Mutating a minibinder against a DUF1259 protein

The surface we are looking at was formed mostly by strands of a DUF1259 domain-containing protein from Planococcaceae. An 80-residue minibinder covered it, pairing a strand of its own with the target's and resting helices on the side chains nearby.

Here is the target: MKGLDKAMHTASLKTAAEKISFLLDAEIERTDGLWQIRKQRLVKNSENTFCMMNFSVEVGPFDENGIAVNKASVFLLPEELPHFTSALWRHPISFPTNFSQSQTVEQHLYCLHLESKEPPEDFVERLAGALQIILE

And here is the starting binder: PSREEILRRAEELSKKLEKKIKEEGIKTPEDSFILLAKEMGIEIPGISPGGIFLIVPDEDEPLVKETFKRLKKFLRRLRQ

A model of the two together, with the target as the first chain:
């Protein structure tokens, strides 16, 4: 019985990892209990300057119910911030009460910091949806 | 320039840069992007932990995008 429950939990985490990798079109780098993703975006700003912009996601640790600590750092152009945050807040998947958002400003960029405790699929689906809006 | 010409130039440029990446021990996409800009003589008005800014003539943008795509793949292969 317990071996079956553990196998089902492991399969659920594998499914979550596959979905997250698909949503972000990125490989997950794994360490003891943590999943890490780093990716770059190429964009032109309003002054026609070509910019390479980073984002990162860290997931973990997980609890027994598939809830994880989720963290993201998303570098955004000033013109992207309103659209990204609007898309994030309007997403059909509601924020958990523990969701937090803050930002810093670094040399013509905003770095948006996101944190939550929720299923990482929900966190990443919301994040990927917001990223998709500003990629177009 | 035609799509075929852009791909040809990107292949040539990426191969040159791959050699420099190995020689200089470059490990990150960010540093490879800086190297690309320098090789093309492109001005870099800003570098930060989160982003790198280039002043790229419109005609050179496709070459920059295509070359950087190849460099990211190369760096990924080196990690394996």
């Amino acid at each position: 019985m317990k071996g079956l429950d553990k196998a089902m939990h492991t399969a659920s985490l594998k499914t979550a990892a596959e979905k997250i990798s698909f949503l972000l079109d990125a490989e997950i780098e794994r360490t003891d209990g943590l999943w890490q993703i780093r990716k770059q975006r190429l964009v032109k700003n309003s002054e026609n300057t070509f910019c390479m912009m980073n984002f990162s996601v860290e997931v973990g640790p997980f609890d027994e119910n598939g809830i994880a600590v989720n963290k993201a750092s998303v570098f955004l152009l000033p013109e992207e911030l309103p659209h990204f945050t609007s898309a994030l807040w309007r997403h059909p998947i509601s924020f958990p009460t523990n969701f937090s958002q803050s930002q810093t400003v670094e040399q013509h960029l905003y770095c948006l910091h996101l944190e939550s405790k929720e299923p990482p699929e929900d966190f990443v689906e919301r994040l990927a949806g917001a990223l998709q809006i500003i990629l177009e | 320039p035609s799509r075929e010409e852009i791909l040809r130039r990107a292949e040539e440029l990426s191969k040159k840069l791959e050699k420099k990446i190995k020689e200089e021990g470059i490990k990150t996409p960010e540093d490879s992007f800086i190297l690309l800009a320098k090789e093309m003589g492109i001005e870099i008005p800003g570098i930060s932990p989160g982003g790198i800014f280039l002043i790229v003539p419109d005609e050179d943008e496709p070459l920059v995008k295509e070359t950087f795509k190849r460099l990211k793949k190369f760096l990924r292969r080196l990690r394996q």

At the outset, binder I52 and L54 made backbone hydrogen bonds with target M52 and F50, while binder F33, V64 and F68 lay against a hydrophobic patch of target L42, F50 and M52. Every structure and every change in binding you will hear about was computed, not measured. Mutations always refer to the binder, and each design was compared with the running best, initially the starting sequence.

Design 1. Binding after G51->A and V56->A was predicted to be stronger. Binder A56 still touched target F50 and gained a backbone hydrogen bond with target N48, to which binder D58 now bonded too. A51, like the glycine, only grazed the target. The loop may have settled closer to N48, or alanine may have steadied the binder's strand. Both mutations were carried forward in the new running best.

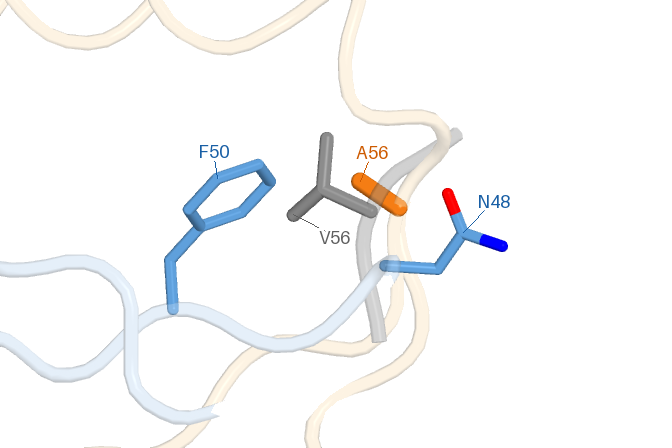
V56->A beside target N48 and F50, with the old side chain gray, the new one orange and target residues blue. Dashes in these pictures mark polar contacts in a single prediction; the text follows the consensus of the predictions, so the two can differ.

Design 2. A56->L with P57->I likely disfavored complex formation, and strongly. Binder A56 had been bonded to target N48, and P57 had only brushed N48 and F50. The variant could not be placed reliably, so we had no new contacts to read. Perhaps the loop needed proline's rigidity. The running best stood.

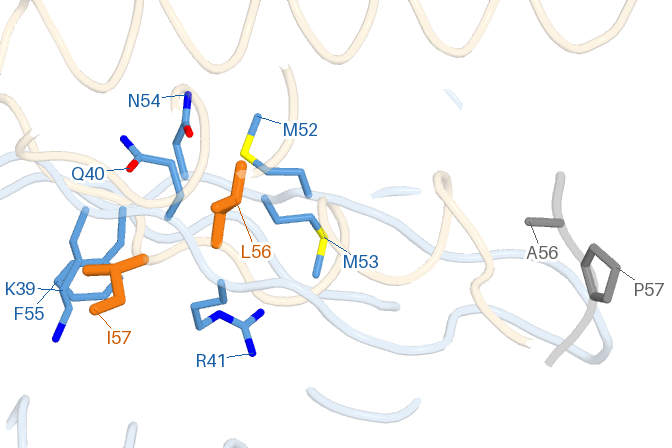
A56->L and P57->I, laid onto the earlier design's pose, with target Q40, M52, N54 and their neighbors.

Design 3. Engineered into the running best, F33->I tightened predicted binding. In the binder's second helix, phenylalanine had touched target L42 and M52, whereas isoleucine touched only M52. Nearby, binder E30 switched its hydrogen bond from target N54 to Q40. A smaller hydrophobic side chain may have let the helix sit more comfortably. I33 was kept.

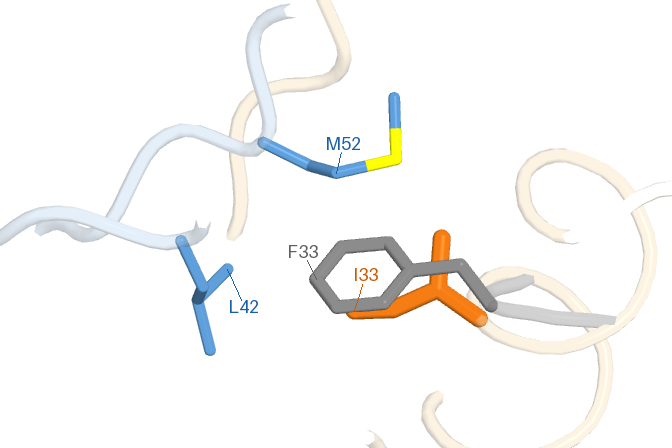
F33->I with target L42 and M52.

Design 4. Once P49->L and I52->E were introduced, the modelled interaction weakened sharply, and no dependable pose emerged. Binder P49, in the loop before the strand, had made little contact, but I52 had both paired with target M52 and leaned on its side chain. Putting a charge against that methionine was plausibly costly, though losing the proline could also have mattered. We kept neither.

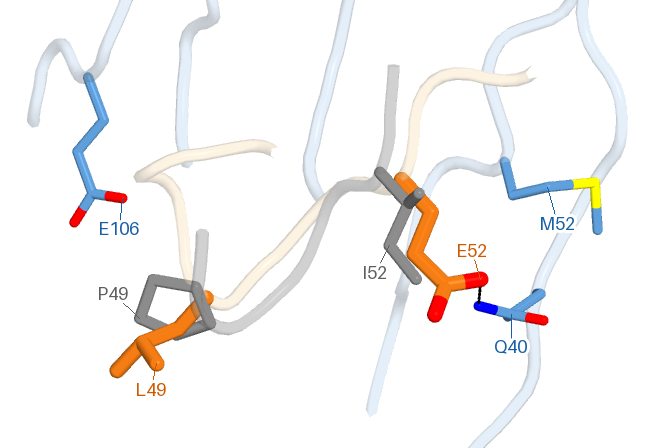
P49->L and I52->E with target Q40, M52 and E106.

Design 5. I33->L with A56->L left us a weaker binder by prediction. Binder L33 still met target M52, and L56 kept the bond to target N48 while reaching F50. However, binder L54 lost its side-chain contact with F50, and D58 lost a hydrogen bond to N48. The leucines may have displaced their neighbors, and both were dropped.

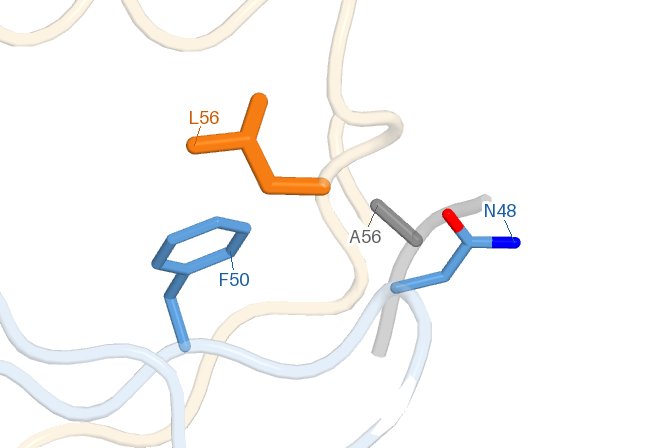
A56->L with target N48 and F50.

Design 6. After I52->F and E61->A, the binder likely bound far more loosely. Binder F52 kept the backbone bond to target M52 but lost the side-chain packing, and binder E30 also came away from M52. In the third helix, A61 touched target F50 as the glutamate had. The ring may have fitted poorly at position 52, though the alanine could have shared the blame. The running best was unchanged.

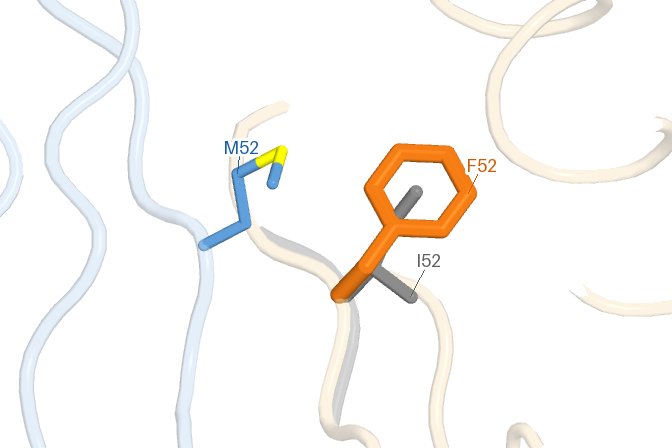
I52->F with target M52.

Design 7. Computed binding after G50->M and D58->E was much weaker. Binder M50 reached target F75 and E106, but the glycine's backbone bond with target N54 was gone. Binder E58 retained the salt bridge to target K44 while giving up the aspartate's hydrogen bonds to N48. So both ends of the paired strand lost anchors, which probably outweighed the new packing. Neither mutation survived.

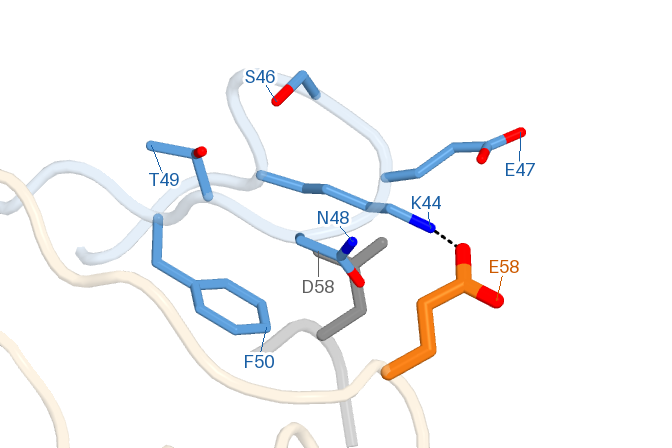
D58->E with target K44, N48, F50 and nearby residues.

Design 8. F53->A with A56->G likely disfavored complex formation. From the binder's strand, F53 had covered target C51, Q107 and L109, and alanine could scarcely reach the surface. G56 preserved the backbone bond with target N48. Losing the ring's hydrophobic contact was the natural explanation, although glycine may also have loosened the loop. Both were set aside.

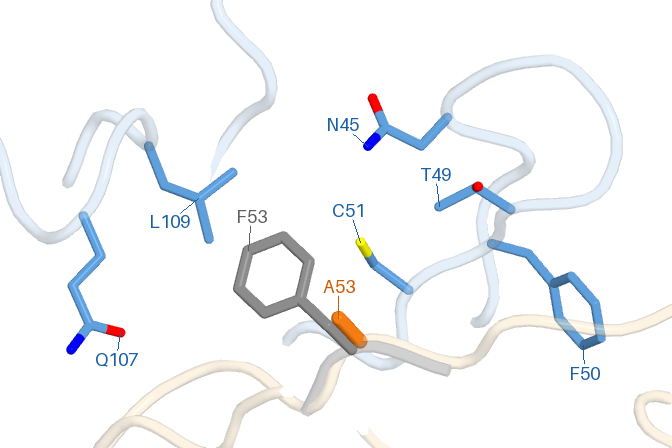
F53->A with target C51, Q107, L109 and their neighbors.

Design 9. Built into the running best, E30->W and R79->G loosened modelled binding. Binder E30 had formed a salt bridge with target R38 and a hydrogen bond with Q40, besides touching M52. Tryptophan kept only the M52 contact. Binder R79 had just skimmed target E29, and glycine made no lasting contact. The lost polar bonds seemed the likelier cause, and the pair was discarded.

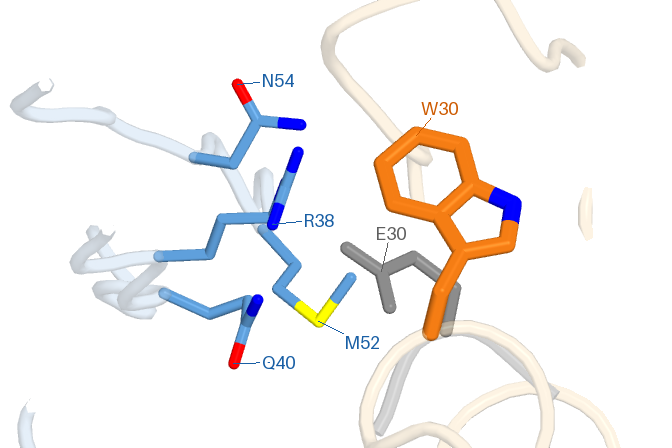
E30->W with target R38, Q40, M52 and N54.

Design 10. Once G50->E was introduced, the predicted interaction weakened. The binder's backbone bond to target N54 held, and the new side chain lay on target F75, so no lost contact explained the result. Methionine had reached the same ring in design 7. Possibly this loop needed a backbone shape that glycine adopts most easily. G50 stayed.

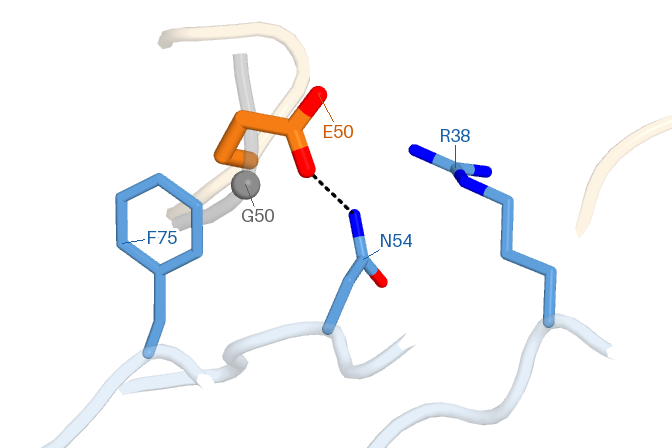
G50->E with target R38, N54 and F75.

Design 11. E30->D with I52->L produced what was expected to be a much weaker binder. Yet binder D30 kept the contacts with target R38, Q40 and M52, and L52 still paired with and touched M52. Only binder V64's contact with target L42 disappeared, which hardly explained so large a drop. Isoleucine's branching near the backbone suits strands, and that may have mattered. The running best stood.

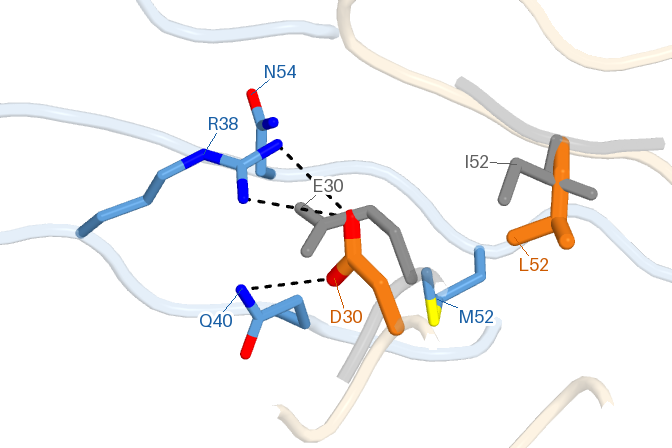
E30->D and I52->L with target R38, Q40, M52 and N54.

Design 12. After E30->D and I52->F, the binder likely bound much more loosely. Binder F52 spread across target Q40, M52 and N54 but lost its backbone bond with M52. Binder D30 gained a hydrogen bond to N54 and stopped touching M52. The new contacts apparently could not compensate for disturbed strand pairing, and neither mutation was retained.

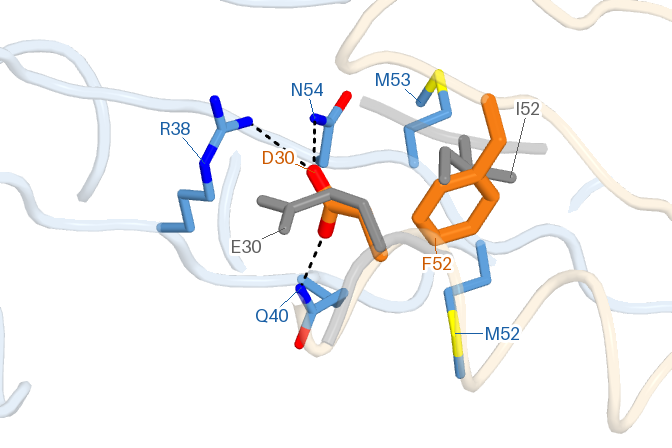
E30->D and I52->F with target R38, Q40, M52, M53 and N54, the old binder laid onto the new pose.

Design 13. Predicted binding after S48->A and A51->G was weaker. Binder A48 touched target Q107, where serine had no stable contact, and position 51 stayed at the fringe of target C51, M52, M53 and L109. Binder E30 swapped target Q40 for N54. The contacts offered no clear explanation, though glycine may have made the strand too flexible. We stayed with S48 and A51.

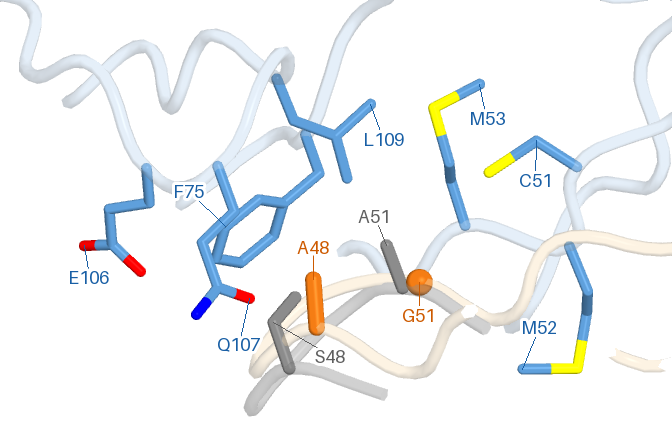
S48->A and A51->G with target C51, M52, M53, Q107, L109 and nearby residues.

Design 14. A56->M with E61->F likely favored complex formation. Binder M56 kept the backbone bond with target N48 and added packing against F50. Binder E61 had touched only F50, whereas phenylalanine covered target L42, V43 and F50. Together they plausibly buried more of the hydrophobic patch, and binder R76 also gained a salt bridge with target D25. This became the running best.

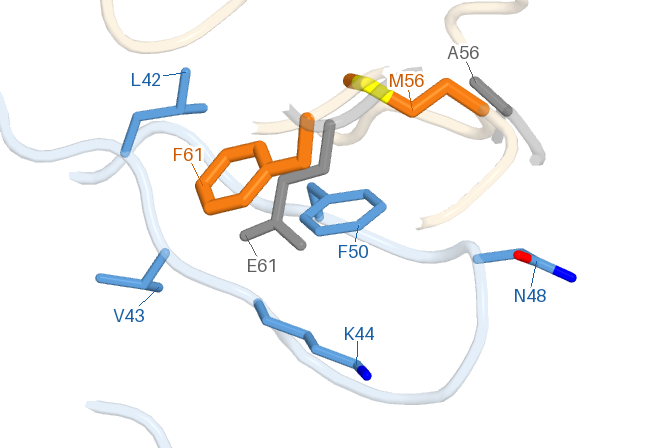
A56->M and E61->F with target L42, V43, K44, N48 and F50.

Design 15. Placed in the running best, A51->G and F61->E loosened predicted binding. Binder E61 kept target F50 but gave up L42 and V43, and binder F68 lost L42 as well. Position 51 again made only glancing contact. This fitted a role for the ring at 61, but the accompanying glycine prevented a clean test. Both reversions were dropped.

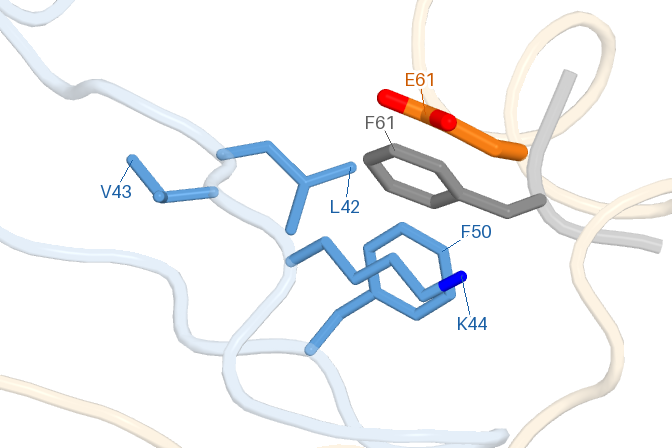
F61->E with target L42, V43, K44 and F50.

Design 16. Once P29->R and L54->P were introduced, the computed interaction weakened greatly, leaving no trustworthy pose. Binder P29 had rested on target Q40, and L54 had held target F50 through both backbone and side chain. Proline lacks the amide hydrogen used in strand pairing, which made it the likelier culprit. Neither was kept.

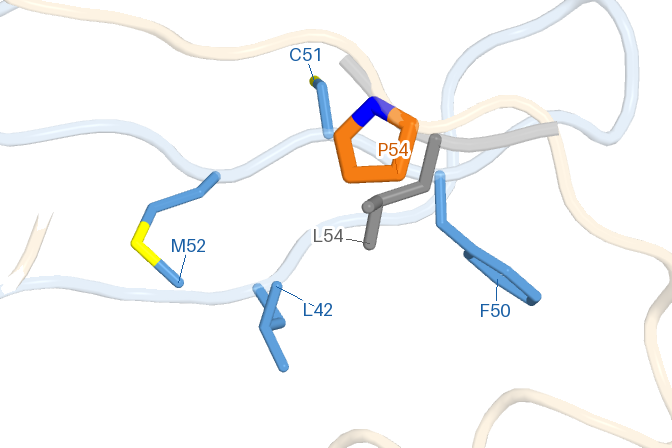
L54->P with target L42, F50, C51 and M52.

The best overall was design 14, carrying F33->I, G51->A, V56->M and E61->F. It was predicted to bind far better than the start, with a confidently modelled interface.

Its sequence: PSREEILRRAEELSKKLEKKIKEEGIKTPEDSIILLAKEMGIEIPGISPGAIFLIMPDEDFPLVKETFKRLKKFLRRLRQ

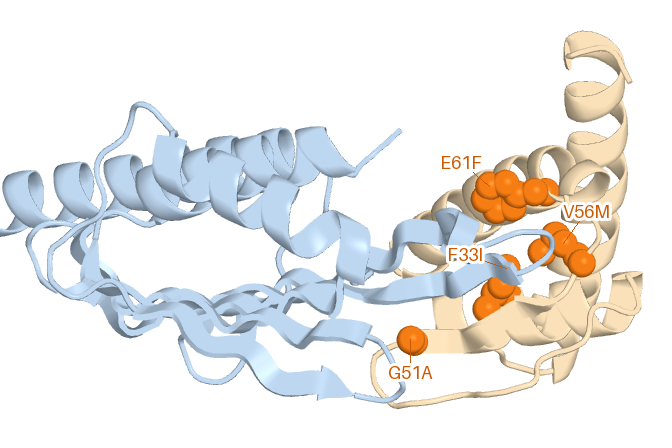
The final complex, with the target pale blue, the binder pale orange and side chains that differ from the start as orange spheres.

So what did this target want? The predictions favored intact backbone pairing, with binder G50, I52, L54 and M56 bonded to target N54, M52, F50 and N48. Around that, they favored hydrophobic cover: binder I33 and I52 on target M52, F53 on C51 and L109, M56 on F50, and aromatic F61 and F68 over L42 and its neighbors. Alanine seemed preferable to glycine at binder position 51. At the margins, the favored design kept acidic side chains, binder E30 by target Q40 and D58 by K44 and N48.

The predictions argued against replacing binder G50 or I52, shrinking F53, changing the length of E30 or D58, putting proline in the strand, or removing it from the flanking loops. Most of those warnings came from paired mutations, so they remained inferences, and only F33->I and G50->E were tested alone.